# Varying a nanobody against an HxlR family regulator

The target is a bacterial DNA-binding transcriptional regulator of the HxlR family.

Target sequence: MTSSVTTYQCSVAATVDVAGGKWKPLIVHYLMDGTKRFGELQRLIGTVTQRSLTLQLRELESHGIVTREVFAEVPPRVEYTLTPFGKTLAPVLEAMKKWGDAYIERLEQPGCR

Starting nanobody, numbered sequentially along the chain: EVQLVESGGRLVRTGGSLRLSCAASGFTVSKYSMGWFRQAPGKEREVVAAIWNGGTTTWHADSVKGRFTISRDNAKNTVYLQMNSLKPEDTAVYYCAANDGEEWDEHHITYWGQGTQVTVSS

Co-folded model of the target and the binder:
Amino acid sequence: MTSSVTTYQCSVAATVDVAGGKWKPLIVHYLMDGTKRFGELQRLIGTVTQRSLTLQLRELESHGIVTREVFAEVPPRVEYTLTPFGKTLAPVLEAMKKWGDAYIERLEQPGCR
Amino acid sequence: EVQLVESGGRLVRTGGSLRLSCAASGFTVSKYSMGWFRQAPGKEREVVAAIWNGGTTTWHADSVKGRFTISRDNAKNTVYLQMNSLKPEDTAVYYCAANDGEEWDEHHITYWGQGTQVTVSS
């Protein structure tokens, strides 16, 4: 018997490790409609630094969620695409959005942000 | 303090070979994408080779492909540029660069070395 991966206390912890945090759900969200360049992802997310975005994308790649392709132009261009496995996160993102929408509605009062 | 120190630049004849070294301190080379730029007299600095963080994936500009090879020795925290079949148009100051992102225009580079001169005589 061999153990080849991190041992998780529960399935939710596995999802959080692979696709959780401030940036990874947004990255996966913006990749759902197709391949994006690194700079395009950074602009879509808005406040992420290039260091943070790089770290997040490489972790997603290491978990098999995205693929990364380097093109031979000068200077080189890097693109990211969801894998078929990564696309299976769609229902998870939909659930997060549904809950988030309800939460935002709770905050709708004069002066509430 | 972060430093990138290039070495190995010198005068060589056309057709010769040269290996540049870039010793890094203050950060771990394997956690950054690393690259080599060059600047010929009167020209803009241009990226000629890159090696991506987390692996051995490399890129080389068409002008040097097949002749130059970037490599990394993580144990020595050092990046190399092997330059073969050198031509006079390869004459330039060569700069080591560290990149914590994916864009390779010079405005997105995180750390620069001070440069080492390579001169290729006819």
């Amino acid at each position: 018997m061999t153990s080849s991966v991190t041992t998780y206390q529960c399935s939710v912890a596995a999802t959080v490790d692979v696709a959780g945090g401030k940036w990874k759900p947004l990255i996966v969200h913006y990749l759902m409609d197709g391949t994006k360049r690194f700079g395009e992802l950074q602009r879509l997310i808005g406040t992420v630094t290039q260091r943070s975005l790089t770290l997040q994308l490489r972790e997603l790649e290491s978990h098999g969620i995205v693929t990364r392709e380097v093109f031979a132009e000068v200077p080189p261009r890097v693109e990211y695409t969801l894998t078929p496995f990564g696309k299976t996160l769609a229902p998870v993102l939909e659930a997060m959005k549904k809950w988030g929408d309800a939460y935002i509605e709770r905050l709708e009062q004069p002066g509430c942000r | 303090e972060v430093q990138l120190v290039e070495s190995g630049g010198r005068l060589v004849r056309t057709g010769g070979s040269l290996r540049l070294s870039c010793a890094a301190s203050g950060f771990t080379v394997s956690k950054y994408s690393m690259g080599w730029f060059r600047q010929a007299p009167g020209k803009e600095r241009e990226v000629v080779a890159a090696i991506w963080n987390g692996g051995t994936t490399t890129w080389h500009a068409d002008s040097v492909k097949g002749r130059f090879t970037i490599s990394r020795d993580n144990a020595k925290n050092t990046v190399y540029l092997q330059m073969n079949s050198l031509k006079p148009e390869d004459t330039a100051v060569y700069y080591c660069a560290a990149n914590d992102g994916e864009e390779w225009d010079e405005h997105h580079i995180t750390y620069w070395g001070q440069g080492t001169q390579v001169t290729v005589s006819s």

All structures and binding outcomes here are computational estimates, and none has been measured.

## CDR3, CDR2 and the target's helices

What happens when the binder's CDR3 takes D to Y at position 100 and G to N at position 101? Predicted binding becomes far weaker, so the starting design remains the reference, the best design so far. Binder D100 hydrogen-bonds to target Q50, rests against R51 and bonds to T54 through its backbone, while binder G101 only grazes the surface. The variant cannot be placed reliably, and the effects of its swaps cannot be separated.

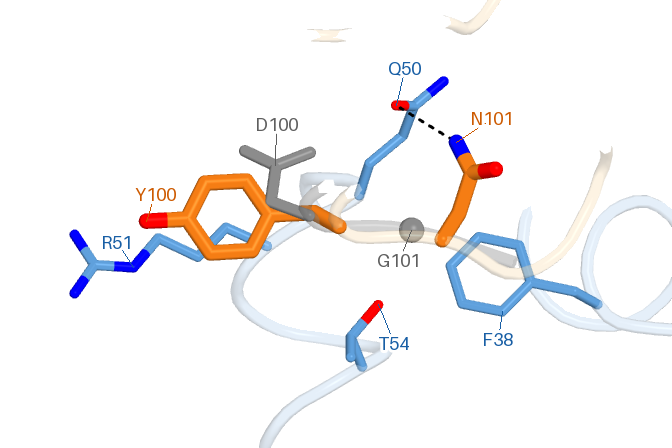
D to Y at position 100 and G to N at position 101, with old side chains gray, new ones orange, and target F38, Q50, R51 and T54 blue. Here and below, any dashes link polar atoms that lie close in one sampled model; only those that persist from model to model count as bonds in the text.

How does N to Y at position 53, in CDR2, fare? It is predicted to strengthen binding and joins the reference. The binder gives up a side-chain hydrogen bond to target R58 but keeps the backbone one, and the new ring lies against target L55 and R58. Covering leucine and the hydrocarbon stretch of arginine may be worth more than the lost bond.

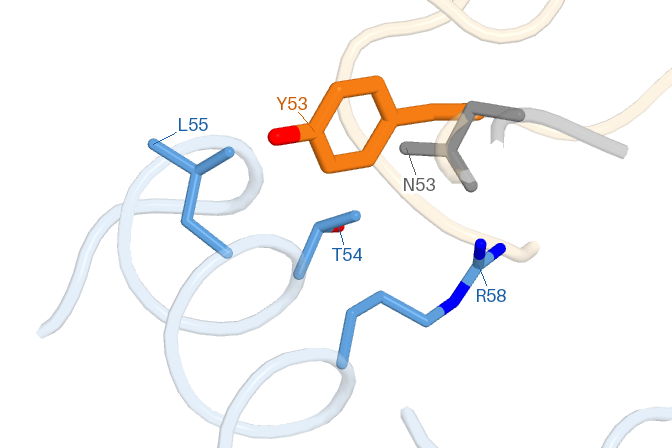
N to Y at position 53, beside target T54, L55 and R58.

What about G to V at position 101? The modelled interaction gets much weaker, and glycine stays. It sits lightly against target F38, Q50 and T54, whereas the valine variant has no dependable bound arrangement. There may be no room for a side chain, or the loop may need a backbone shape that glycine adopts most easily.

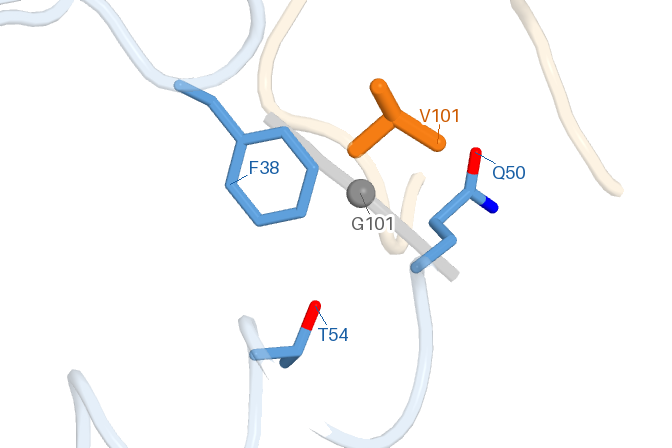
G to V at position 101, near target F38, Q50 and T54.

## Further along CDR3

Does D to Y at position 105 make a difference? The calculation favors it, and it is carried forward. The aspartate has no consistent partner, but the tyrosine reaches P75 in a target loop. Aromatic rings pair well with proline, which plausibly outweighs the accompanying loss of packing between binder E102 and target V78.

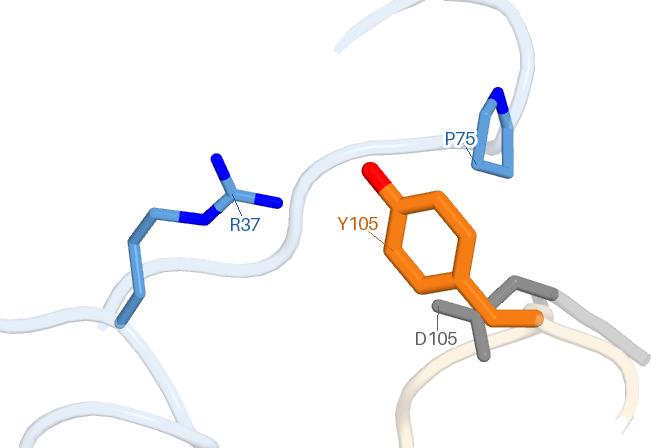
D to Y at position 105, with target R37 and P75.

What does H to N at position 108 do? Predicted binding is essentially unchanged, so the reference keeps histidine. Either residue bonds to target Q50 through its backbone. Asparagine replaces histidine's packing against Q50 with a side-chain hydrogen bond, apparently an even trade.

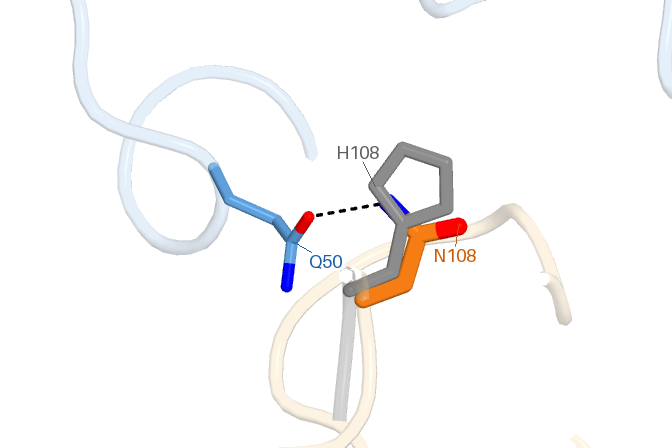
H to N at position 108, next to target Q50.

And if H to S at position 107 accompanies H to N at position 108? This pair is predicted to bind more tightly, and both swaps enter the reference. Binder N108 makes the same trade at target Q50 as before. Since that swap alone is neutral, the gain appears to depend on binder S107, by itself or together with N108. Neither residue at position 107 has a lasting contact with the target, so the contacts leave the gain unexplained.

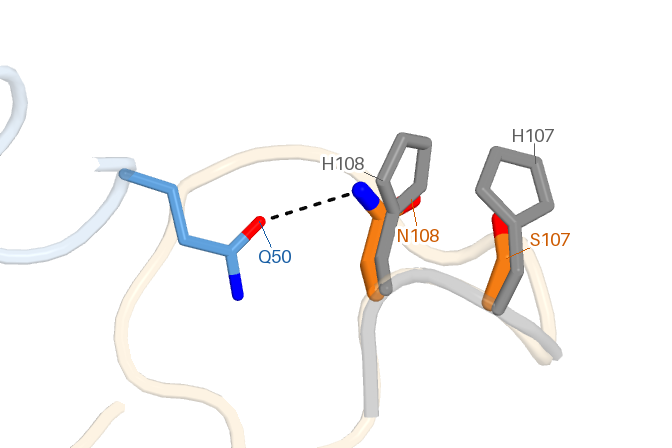
H to S at position 107 and H to N at position 108, with target Q50.

## Around target R58 and R68

How does the design respond to E to I at position 102, in CDR3? It ranks far worse, and the swap is dropped. Binder E102 forms salt bridges with target R58 and R68, hydrogen-bonds to Y80 and lies against F38 and T54. Isoleucine offers neither charge nor a side-chain hydrogen bond, which may help explain why no convincing complex emerges.

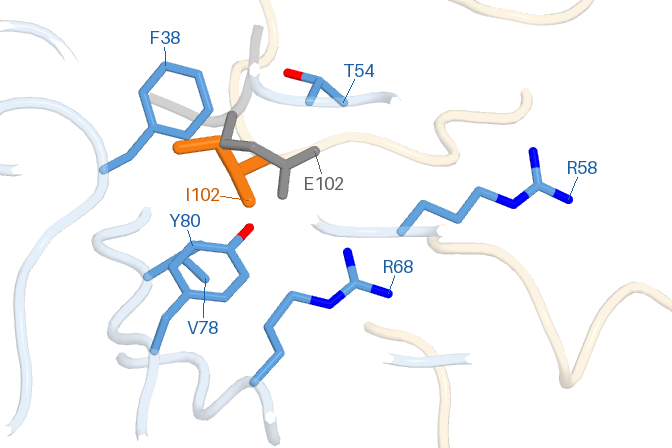
E to I at position 102, among target F38, T54, R58, R68, V78 and Y80.

What follows from W to F at position 52 with Y to D at position 53? These CDR2 swaps are predicted to weaken binding greatly, and neither is kept. The smaller ring at 52 still meets target V70 and V78 but loses R68 and P76. Binder D53 gains a salt bridge to target R58 while giving up the backbone bond there and the contact with L55. Contacts also shift at binder W59, E102 and E103. Lost aromatic coverage is a plausible cause, though neither swap is isolated.

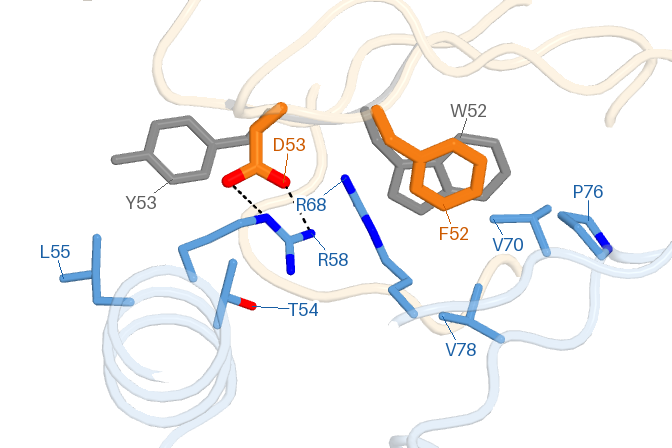
W to F at position 52 and Y to D at position 53, with target T54, L55, R58, R68, V70, P76 and V78.

Where does E to A at position 102 rank? Worse than the reference, which keeps glutamate. Alanine still touches target F38 but loses T54 and the polar links to R58, R68 and Y80, suggesting that those interactions matter. The penalty is smaller than with isoleucine, perhaps because alanine adds no branched bulk.

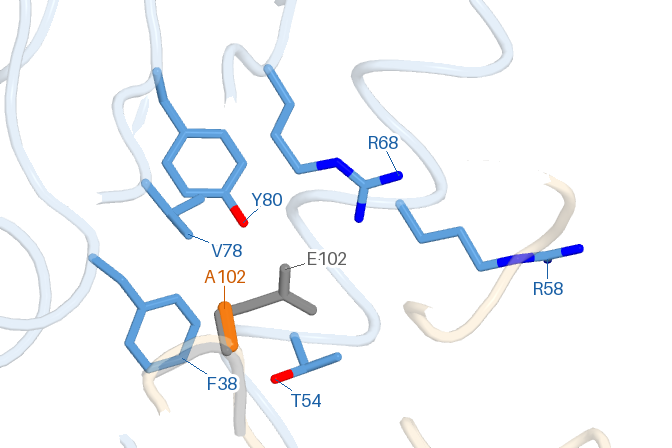
E to A at position 102, with target F38, T54, R58, R68, V78 and Y80.

What comes of pairing D to E at position 100 with E to A at position 103? The modelled interaction gets weaker, and the reference stands. The longer binder E100 still rests on target R51 and bonds to T54, but loses Q50 and a backbone-to-backbone bond with R51. Binder A103 gives up glutamate's links to target R37 and G39 and most of its contact with F38. Either set of losses could contribute.

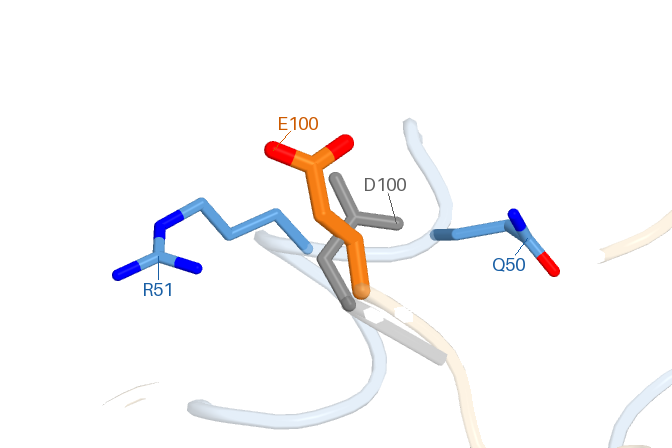
D to E at position 100, beside target Q50 and R51.

How about S to E at position 33, in CDR1? The calculation strongly disfavors it, so serine stays. Serine only brushes target R58, while glutamate forms salt bridges with R58 and R68, and binder K31 gains a backbone bond to target R58. However, binder Y53 loses target L55 and its backbone bond to R58, and binder D100 loses its backbone bond to target R51. With binder E102 already serving these arginines, another acid seems to disturb more than it adds.

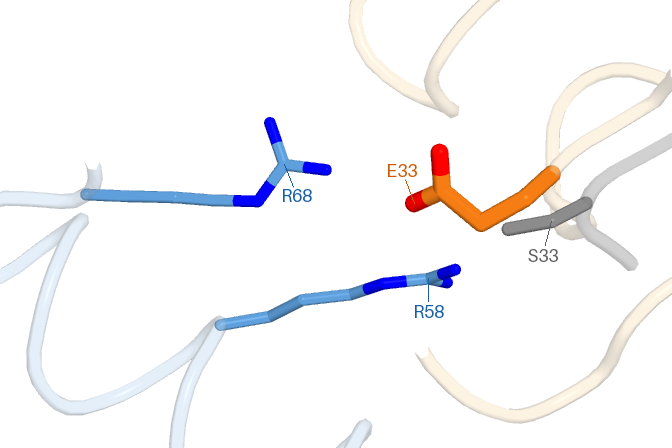
S to E at position 33, with target R58 and R68.

## The middle of CDR3

What is the effect of G to I at position 101 plus E to N at position 102? The variant is predicted to bind far more weakly and is set aside. Its placement is too uncertain to read contacts from. It adds bulk where glycine skims target F38, Q50 and T54, and removes the charge that pairs with target R58 and R68, so both swaps are suspects.

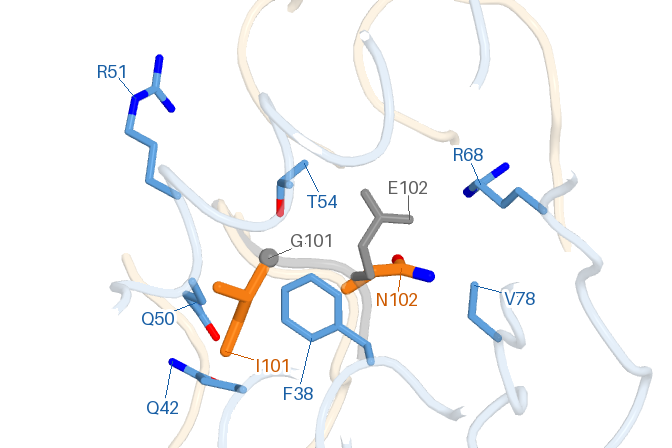
G to I at position 101 and E to N at position 102, laid onto the reference's pose, with target F38, Q42, Q50, R51, T54, R68 and V78.

How does G to F at position 101 compare with the reference? It ranks far worse and is not retained. Target F38 is close enough for glycine to graze, yet offering it an aromatic partner yields no trustworthy bound structure. As with valine, limited space or backbone strain could be responsible.

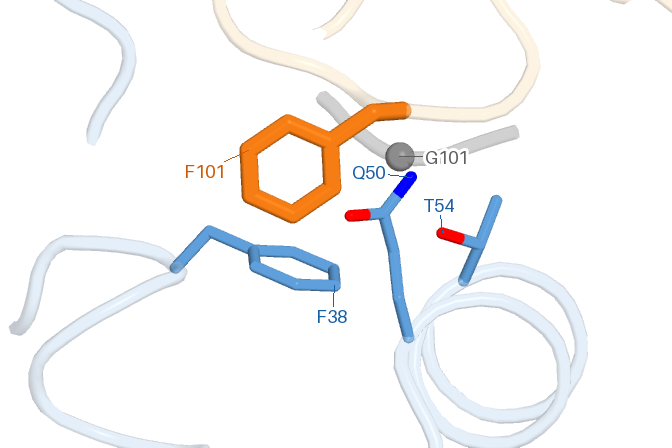
G to F at position 101, near target F38, Q50 and T54.

What if E to I at position 102 comes with W to V at position 104? Predicted binding weakens sharply, leaving the reference as it is. Binder W104 normally lies against target P76, but this variant has no well-defined position on the target. The isoleucine swap does comparable damage alone, so the trial says little about valine.

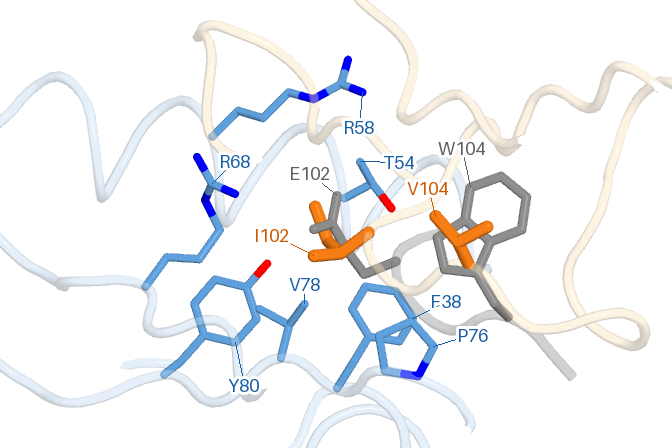
E to I at position 102 and W to V at position 104, with target F38, T54, R58, R68, P76, V78 and Y80.

What does E to A at position 103 do by itself? It is predicted to weaken binding, and glutamate is retained. Binder E103 forms a salt bridge with target R37, hydrogen-bonds to the backbone of G39 and leans on F38. Alanine scarcely reaches F38, and binder W59 also loses its packing against target E73. This swap could account for the earlier result with D to E at position 100, whose own cost remains uncertain.

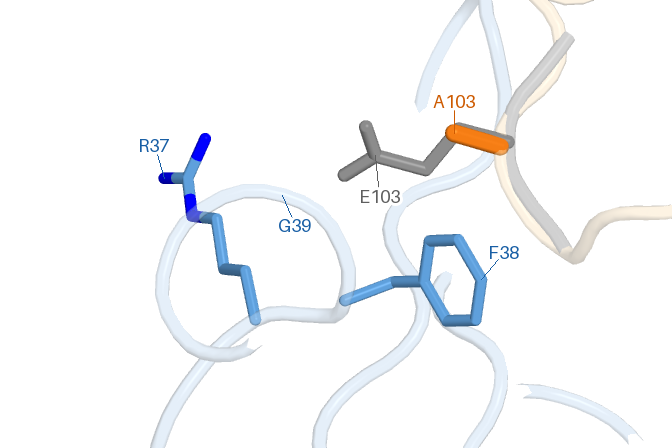
E to A at position 103, beside target R37, F38 and G39.

How do G to S at position 101 and W to R at position 104 fare together? They are heavily disfavored by the calculation, and neither is adopted. Serine adds a small side chain at a seemingly tight spot, while arginine replaces the ring on target P76 with positive charge near an arginine-rich surface. Either could hurt, but there is no reliable complex to inspect.

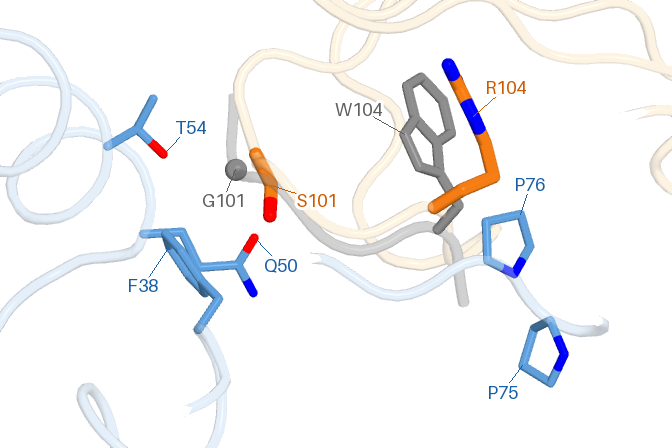
G to S at position 101 and W to R at position 104, with target F38, Q50, T54, P75 and P76.

## The whole interface

The best design carries N to Y at position 53, D to Y at position 105, H to S at position 107 and H to N at position 108. It ranks far better than the start, and its interface is predicted with moderate confidence.

Final sequence: EVQLVESGGRLVRTGGSLRLSCAASGFTVSKYSMGWFRQAPGKEREVVAAIWYGGTTTWHADSVKGRFTISRDNAKNTVYLQMNSLKPEDTAVYYCAANDGEEWYESNITYWGQGTQVTVSS

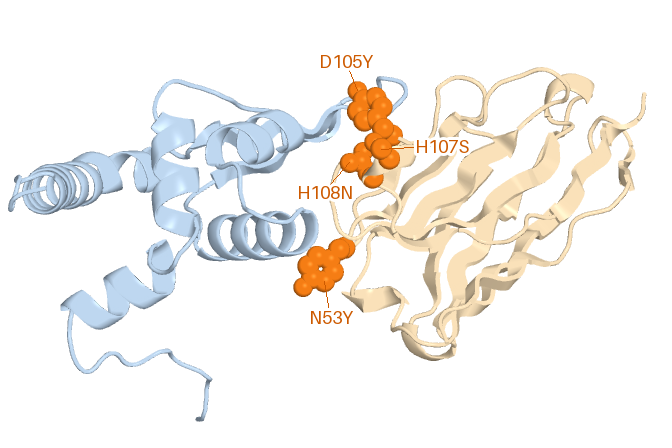
The final complex, with the target pale blue, the binder pale orange and the side chains that differ from the start as orange spheres.

The predictions favor a binder with precisely placed acids in CDR3: E102 for target R58, R68 and Y80, and E103 for target R37 and the G39 backbone. Binder D100 engages target Q50, R51 and T54, although it is never varied alone. Between these acids, glycine is preferred at position 101.

They also favor aromatic side chains around that polar center, with binder Y53 on target L55 and R58, and binder Y105 on target P75. Binder W52, W59 and W104 cover the target's strands and loop from R68 to V78, though their individual contributions are untested. Binder S107 and N108 are favored as a pair.

By the same predictions, the changes to avoid are adding bulk at binder position 101, removing the acid at 102 or 103, exchanging the rings at 52 and 53 together for smaller side chains, and placing glutamate at 33, where new salt bridges come at the expense of existing packing and backbone bonds.